# A nanobody against a Bacteriovorax regulatory domain

The starting design is a 120-residue nanobody (VHH) set against a transcriptional regulatory protein, C-terminal domain protein, from Bacteriovorax sp. BSW11_IV. Every structure here, and every gain, loss or tie in binding, is computed rather than measured.

Target: MNKINEAKARNNSTDEIYLVHEDMKLNKKLQTLAINGSDVSISQTEFKFLCYLIHHKDKLIPRDEIVTNVWGENFYITKNNFNTHVSNLRRKIVESIYTIYAIKGAGIKFSKKEI

Starting binder: QVQLQESGGGLVQAGGSLRLSCAASGSISRFHSMDWDRQAPGKQRELVATIYRSGETSYADSVKGRFTISRDNAKNTVYLQMNSLKPEDTAVYYCNALYLRTPIEGDEYWGQGTQVTVSS

Predicted starting complex, target first:
């Protein structure tokens, strides 16, 4: 097996661990994010949060559903602390065509920006 | 202030078609997006289709190729054309609209729903 074929095999195996969502590429094994090919630093918690949002694109997601699925059942978070996590993630993905909208009295929605 | 009213639901045999309408009391051209959602008894609400202000559309995998969302801005109405209906499409269908107050904050408006029942 030559080096070119080995490199392709490794790249193909690495590509199978990626979640690709339009302009976003997430490495599920390393928990890393690239937007438009540029690496973006995010925490493990932020990575999990973003994966959940991508899976639920355009869906209204209540705050308690996000807390349960990202931080865990029975985890308490204040409204202000939750909003800070949303704001931080929104800033991390600012280069994407997607953003996170706060929906008054209901939760958040991950959806396309108005352009 | 914006009210949404769904219509067009009913009883239909499997393989049949229905067209749902969602009439808005105000201009729909100002919304970021409008959605059709559905909820079957004992199940969680499911997003079915989205149409953005740009006219771009998105669909749940379960309805791709069978359902088409569209709109008429002059009539302030959004439609859901449902073809090749299956018993699992039985649900209350809700219209939803997202209005952005700021670049990061929005309000959602929901209709009252219209029942779709697909018999085998």

Numbering is sequential along each chain, not by an antibody scheme. In CDR1, H32 rests on target Y101 and hydrogen-bonds to the backbone of target K112. CDR2 faces target K57, D58, K112 and E114, with framework L47 also against target D58. CDR3 follows a target strand, making backbone hydrogen bonds to target A102 and K104.

Each round mutates the parent, the best binder so far. Residues belong to the binder unless labelled as the target's.

## Around target K109 and the neighbouring strand

Q: D35 forms a salt bridge with target K109, E56 forms one with target K112 near target E22, and S58 hydrogen-bonds to target K57. After D35L, E56T and S58N, is binding predicted to be more or less avid?

A: More avid, it seems, and this becomes the parent. The new residues only graze the target, and E108 leaves target L60, so the contacts do not explain the gain. Removing acids near target D58 and E22 may ease repulsion.

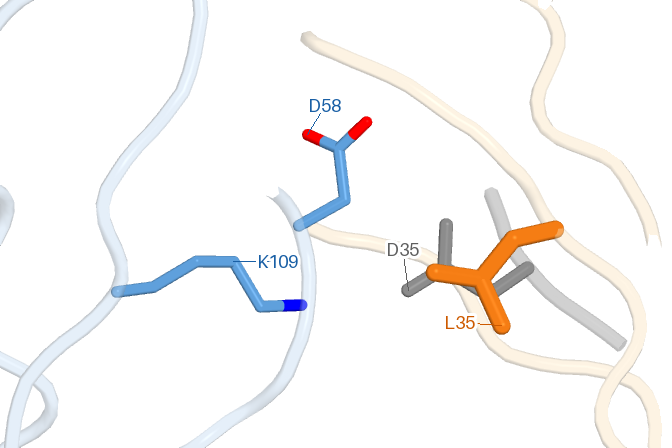
D35L beside target D58 and K109, with the old side chain gray, the new one orange and target residues blue. Dashes in these pictures mark polar contacts in a single prediction; the text follows the consensus of the predictions, so the two can differ.

Q: L35 brushes target D58 and K109, and L98 brushes target Y101, I103 and K109. Classify predicted binding after L35Y and L98R as increased, decreased or unchanged.

A: Greatly decreased, with no reliable pose. Both replacements are larger and may crowd this spot, while arginine brings positive charge toward target K109.

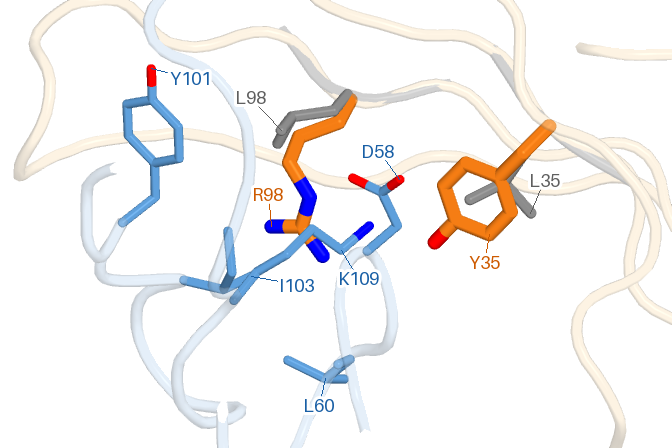
L98R and L35Y, overlaid on the parent's pose, near target D58, I103 and K109.

Q: T56 grazes target K112, while E108 rests on target I103 and pairs with target K109. Rate T56E with E108Q for predicted binding.

A: Neutral, most likely, so the parent stays. E56 regains its salt bridge, Q108 keeps target I103 and hydrogen-bonds to target K109, and H32 loses touch with target E114. One ion pair may offset the other.

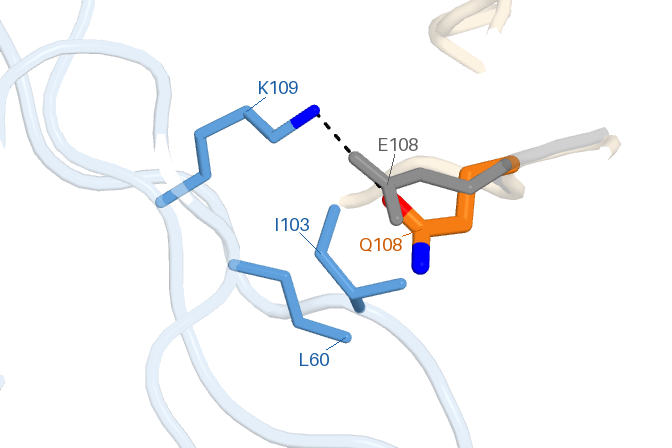
E108Q with target L60, I103 and K109.

Q: S54 has no steady contact, I104 leans on target R90, and I104 and G106 both make backbone hydrogen bonds to target A102. Identify the predicted impact of S54Y, I104N and G106S.

A: Computed binding strength drops sharply, and the complex becomes uncertain. Glycine permits backbone shapes that other residues resist, so G106S may disturb the strand pairing, though it is not tested alone.

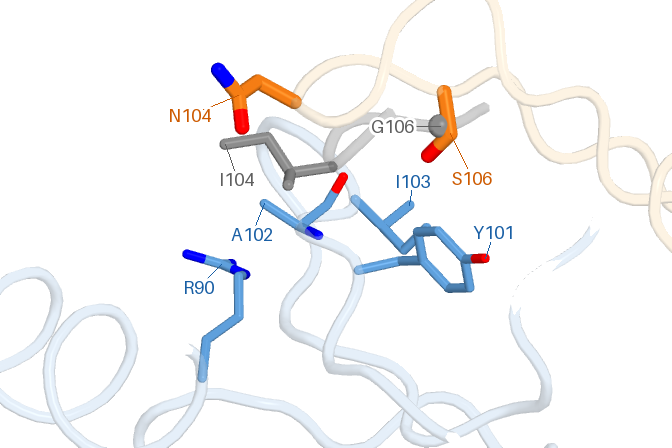
I104N and G106S, overlaid on the parent's pose, near target R90 and A102.

Q: H32 contacts target Y101, E114 and the K112 backbone, R101 skims target K104, and E108 pairs with target K109. Is the H32S, R101W, E108W variant predicted to be affinity-enhancing, affinity-reducing or neutral?

A: Strongly affinity-reducing in the model, which finds no dependable placement. Serine probably lacks histidine's reach, and tryptophan cannot replace a salt bridge.

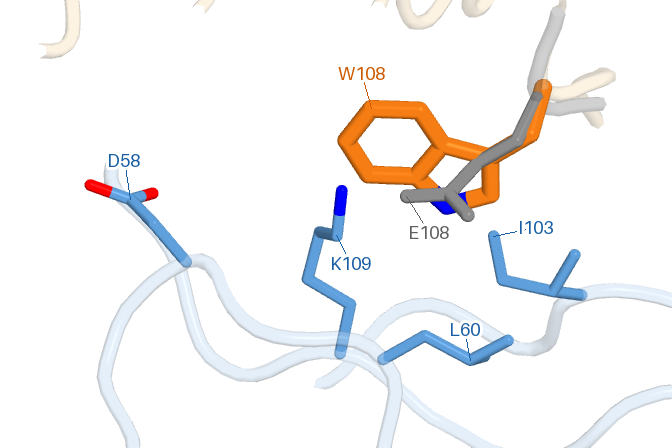
E108W, overlaid on the parent's pose, near target L60, I103 and K109.

## CDR2 and the charged loops

Q: R53, N58 and R101 lightly touch target E114, K57 and K104, respectively. After R53L, N58T and R101W, is binding expected to be more or less avid?

A: Far less avid, it seems, with no settled pose. Such faint contacts explain little, although losing the positive charge near target E114 may matter.

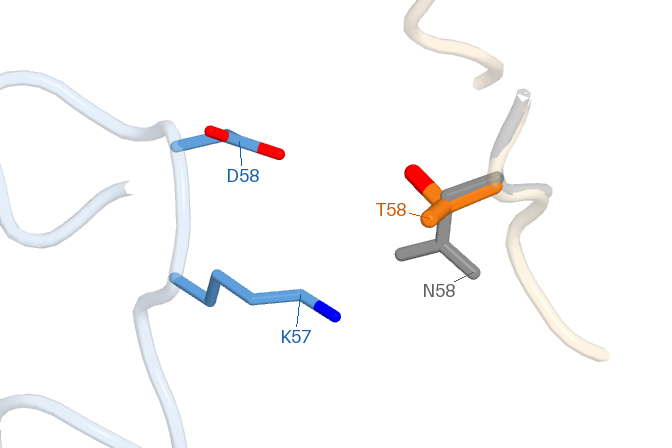
N58T, overlaid on the parent's pose, near target K57 and D58.

Q: Y52 hydrogen-bonds to target D58 and lies against target D58 and K112, while E105 skims target Y101 and A102. Classify the predicted effect of Y52H and E105S on binding.

A: Greatly decreased, and the binder cannot be placed reliably. The smaller, more polar histidine may cover target K112 poorly, but E105S could equally be responsible.

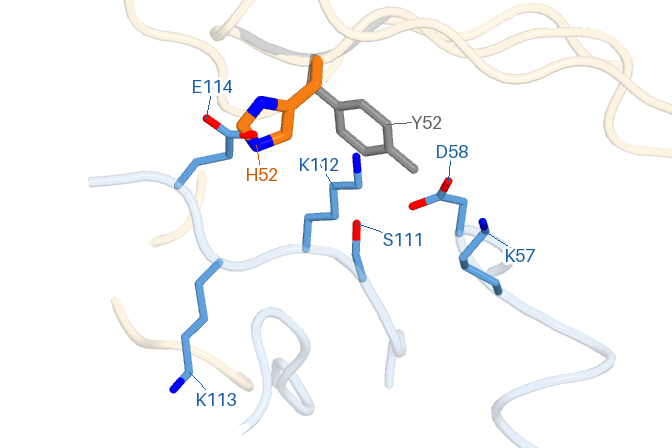
Y52H, overlaid on the parent's pose, near target D58 and K112.

Q: Y52 contacts target D58 and K112, and T56 grazes the same lysine. Rate Y52L with T56E for predicted binding.

A: Neutral, most likely, and neither is kept. L52 gives up target D58 but stays against target K112, with which E56 forms a salt bridge. The tyrosine hydrogen bond appears dispensable here, perhaps because the ion pair compensates.

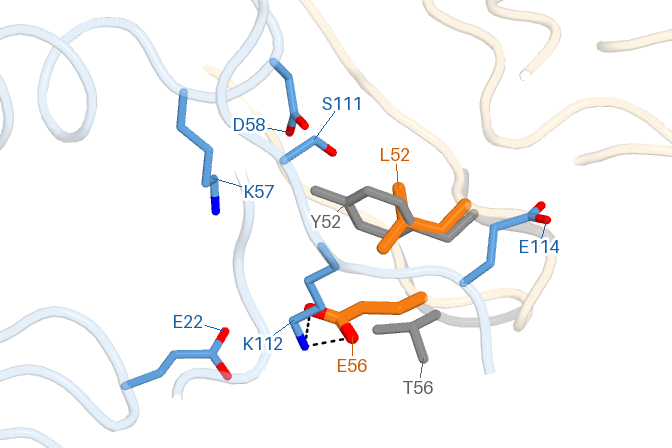
Y52L and T56E with target E22, D58 and K112.

## CDR3 along target Y101 and R90

Q: L100 rests on target Y101, P103 brushes it, and I104 contacts target R90 and A102. Identify the predicted impact of L100R, P103M and I104M.

A: Computed binding strength falls steeply, leaving no trustworthy pose. Replacing proline and a branched residue with flexible chains may loosen CDR3, and arginine may fit target Y101 less well than leucine.

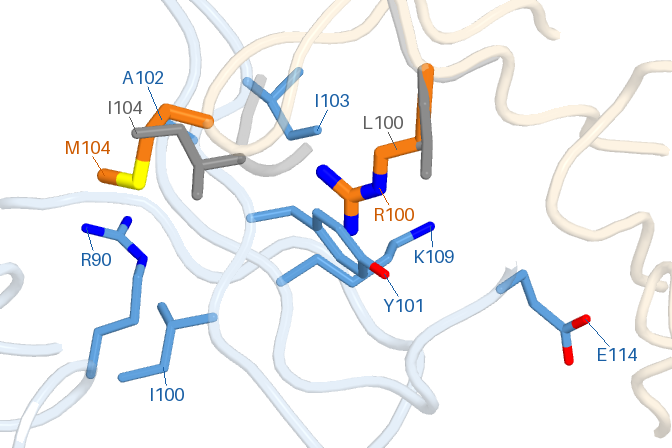
I104M and L100R, overlaid on the parent's pose, near target R90, Y101 and A102.

Q: T56 grazes target K112, L98 brushes target Y101, I103 and K109, and L100 rests on target Y101. Classify the predicted affinity of the T56I, L98Q, L100Y variant as enhanced, reduced or neutral.

A: Much reduced, with the docking unresolved. The leucines plausibly form a compact nonpolar patch that polar glutamine and bulky tyrosine disrupt.

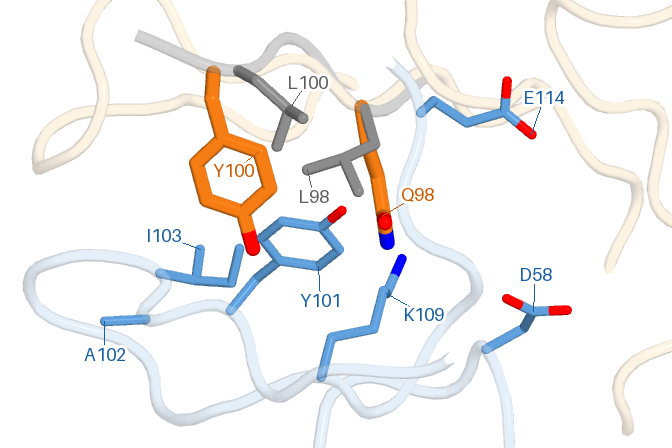
L100Y and L98Q, overlaid on the parent's pose, near target Y101, I103 and K109.

Q: T56 lightly touches target K112, and I104 contacts target R90 and the A102 backbone. After T56E and I104T, is modelled binding more or less avid?

A: More avid, it seems, and both carry forward. E56 restores its salt bridge despite nearby target E22, T104 keeps isoleucine's contacts, and H32 slips off target E114. Threonine retains a strand-friendly branch and may suit the arginine's polar surroundings, but neither mutation is isolated.

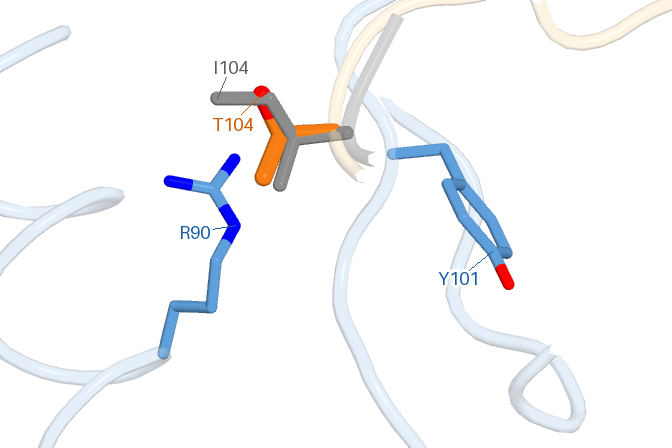
I104T with target R90 and Y101.

## Target D58, E114 and the adjoining strands

Q: Y52 contacts target D58 and K112, R53 now forms a salt bridge with target E114, and N58 grazes target K57. Classify the predicted effect of Y52S, R53Q and N58E on binding.

A: Greatly decreased, with no convincing complex. Together they shrink the side chain covering target K112, remove a charge partner and put an acid near target D58, any of which could hurt.

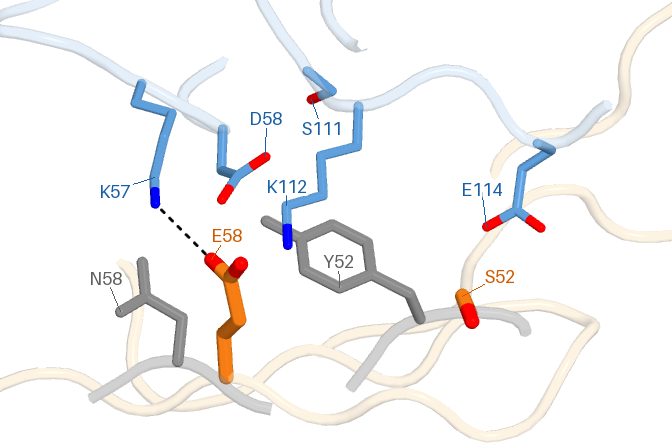
Y52S and N58E with target K57, D58 and K112.

Q: Y52 hydrogen-bonds to target D58, and E108 pairs with target K109. Rate Y52L with E108Q for predicted binding.

A: Harmful, most likely, so the parent stands. L52 retains only target K112, and Q108 rests on target I103 without bonding to target K109. L98 settles against target I103 and K109, and G106 gains a backbone bond to target K104, but these apparently do not repay the lost polar contacts.

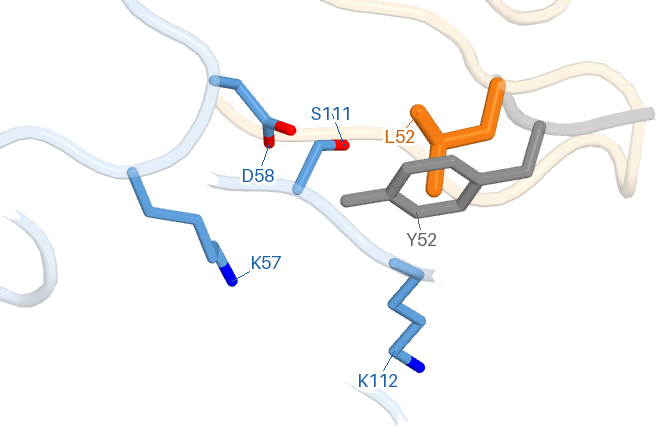
Y52L with target D58 and K112.

Q: R53 pairs with target E114, N58 grazes target K57, and L98 brushes target Y101, I103 and K109. Identify the predicted impact of R53G, N58Q and L98N.

A: Computed binding strength decreases greatly, and the pose is undetermined. Losing the salt bridge and making position 98 polar are both plausible causes.

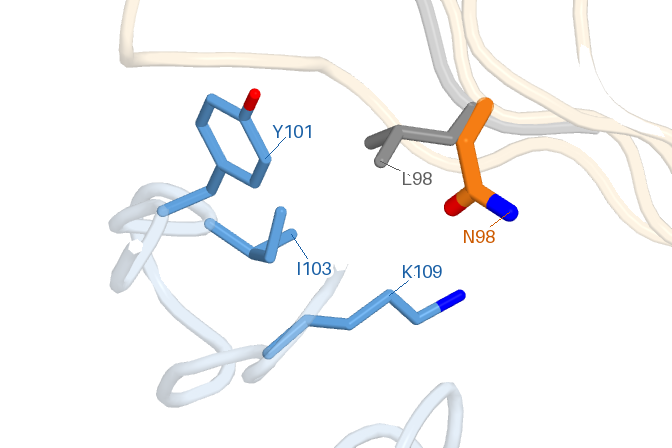
L98N, overlaid on the parent's pose, near target Y101, I103 and K109.

Q: Y52 contacts target D58 and K112, R53 pairs with target E114, and G106 bonds to the target A102 backbone. How should the predicted affinity of the Y52T, R53L, G106V variant be classified?

A: Strongly reduced, with no stable placement. Valine may strain a backbone suited to glycine, while the CDR2 changes give up reach and charge.

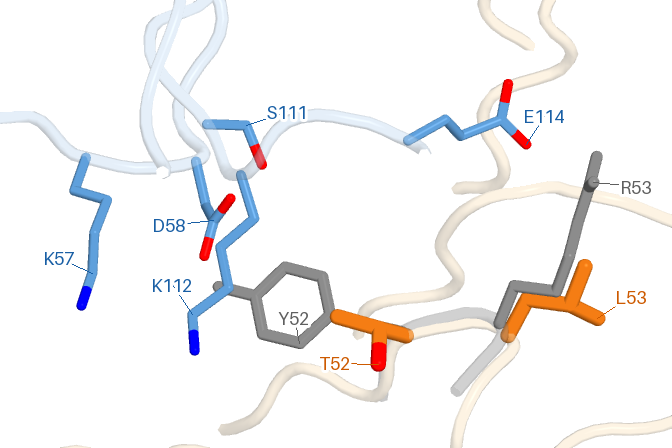
Y52T and R53L, overlaid on the parent's pose, near target D58, K112 and E114.

Q: T50 skims target D58, N58 skims target K57, and L100 lies against target Y101 and E114. After T50K, N58F and L100H, is binding expected to be more or less avid?

A: Much less avid, it seems, and the pose is unreliable. Lysine could in principle pair with target D58, but added bulk in CDR2 or a polar residue at 100 may outweigh that.

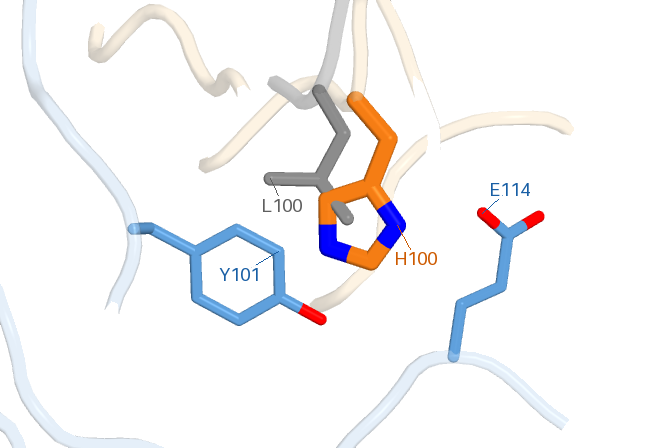
L100H with target Y101 and E114.

Q: T50 and N58 lightly touch target D58 and K57, and G106 bonds to the target A102 backbone. Classify the predicted effect of T50I, N58I and G106D on binding.

A: Greatly decreased, without a credible pose. Isoleucine side chains cannot hydrogen-bond to the charged loop, and replacing glycine may again upset strand pairing.

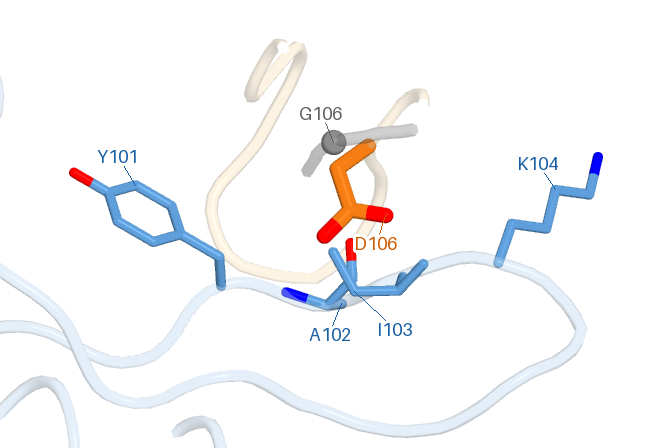
G106D, overlaid on the parent's pose, near target A102 and K104.

Q: Y52 contacts target D58 and K112, N96 grazes target K109, and P103 grazes target Y101. Rate Y52G, N96T and P103F for predicted binding.

A: Very harmful, most likely, with no clear docking. Glycine leaves nothing to cover target K112, and losing proline may reshape CDR3.

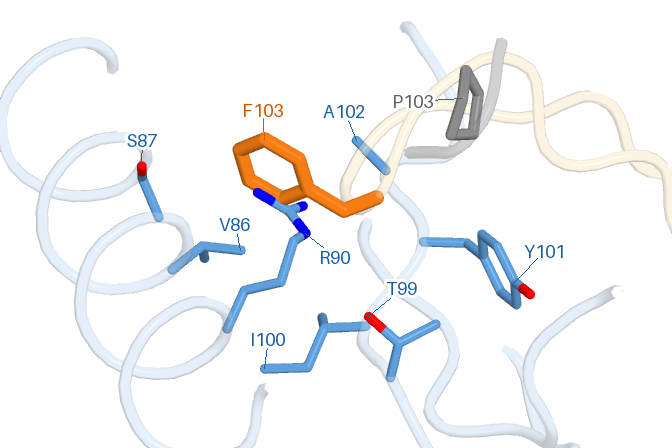
P103F, overlaid on the parent's pose, near target R90 and Y101.

Q: L35 brushes target D58 and K109, Y52 contacts target D58 and K112, and E108 pairs with target K109. Identify the predicted impact of L35A, Y52L and E108Q.

A: Computed binding strength increases, and all three are kept. A35 has no steady contact, L52 lies against target K112, Q108 touches target L60 and hydrogen-bonds to target K109, and G106 adds a backbone bond to target K104. Without L35A, the other two mutations did worse than this same parent, so alanine makes the difference here. It may leave room for target K109 to meet Q108.

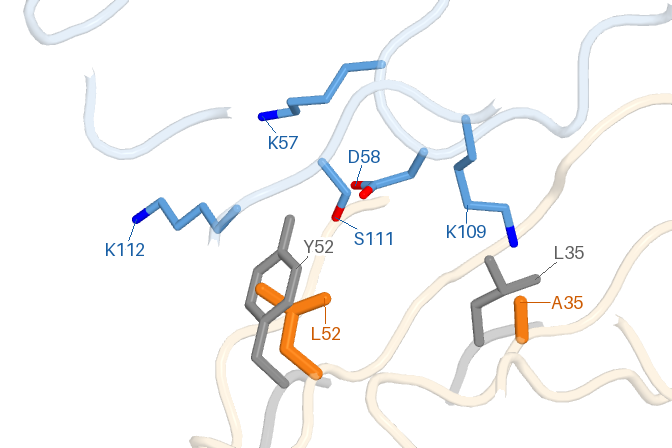
Y52L and L35A with target D58, K109 and K112.

## The whole interface

That variant is the best overall, with a confidently modelled interface and far better predicted binding than the start. It carries D35A, Y52L, S58N, I104T and E108Q.

Final binder: QVQLQESGGGLVQAGGSLRLSCAASGSISRFHSMAWDRQAPGKQRELVATILRSGETNYADSVKGRFTISRDNAKNTVYLQMNSLKPEDTAVYYCNALYLRTPTEGDQYWGQGTQVTVSS

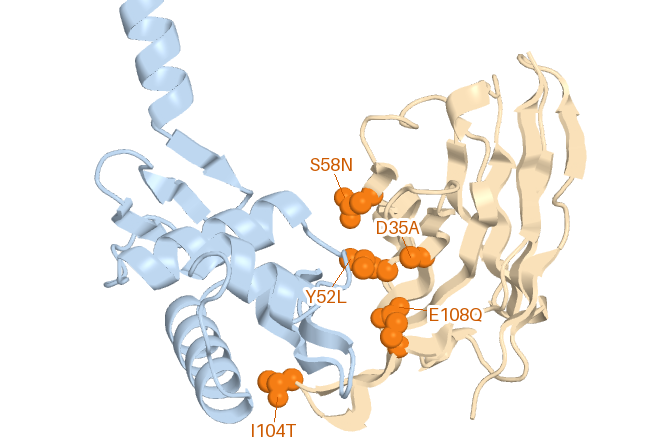
The final complex, with the target pale blue, the binder pale orange and side chains that differ from the start as orange spheres.

The predictions favor a CDR3 whose backbone pairs with target A102 and K104, using glycine at 106 and threonine at 104 beside target R90. H32 and L100 cover target Y101 and E114, with nonpolar L98 nearby. Around target K109, they favor a small residue at 35 together with hydrogen-bonding Q108.

In CDR2, they favor R53 opposite target E114, with E56 and a sizeable hydrophobic residue at 52 against target K112. N58 hydrogen-bonds to target K57 and D58, while L47 and T50 rest on that same loop.

The predictions disfavor bulk at 35, polar or charged replacements for L98 and L100, very small residues at 52, and loss of H32, R53, P103 or G106. Each of those changes came with others, so these cautions remain inferences.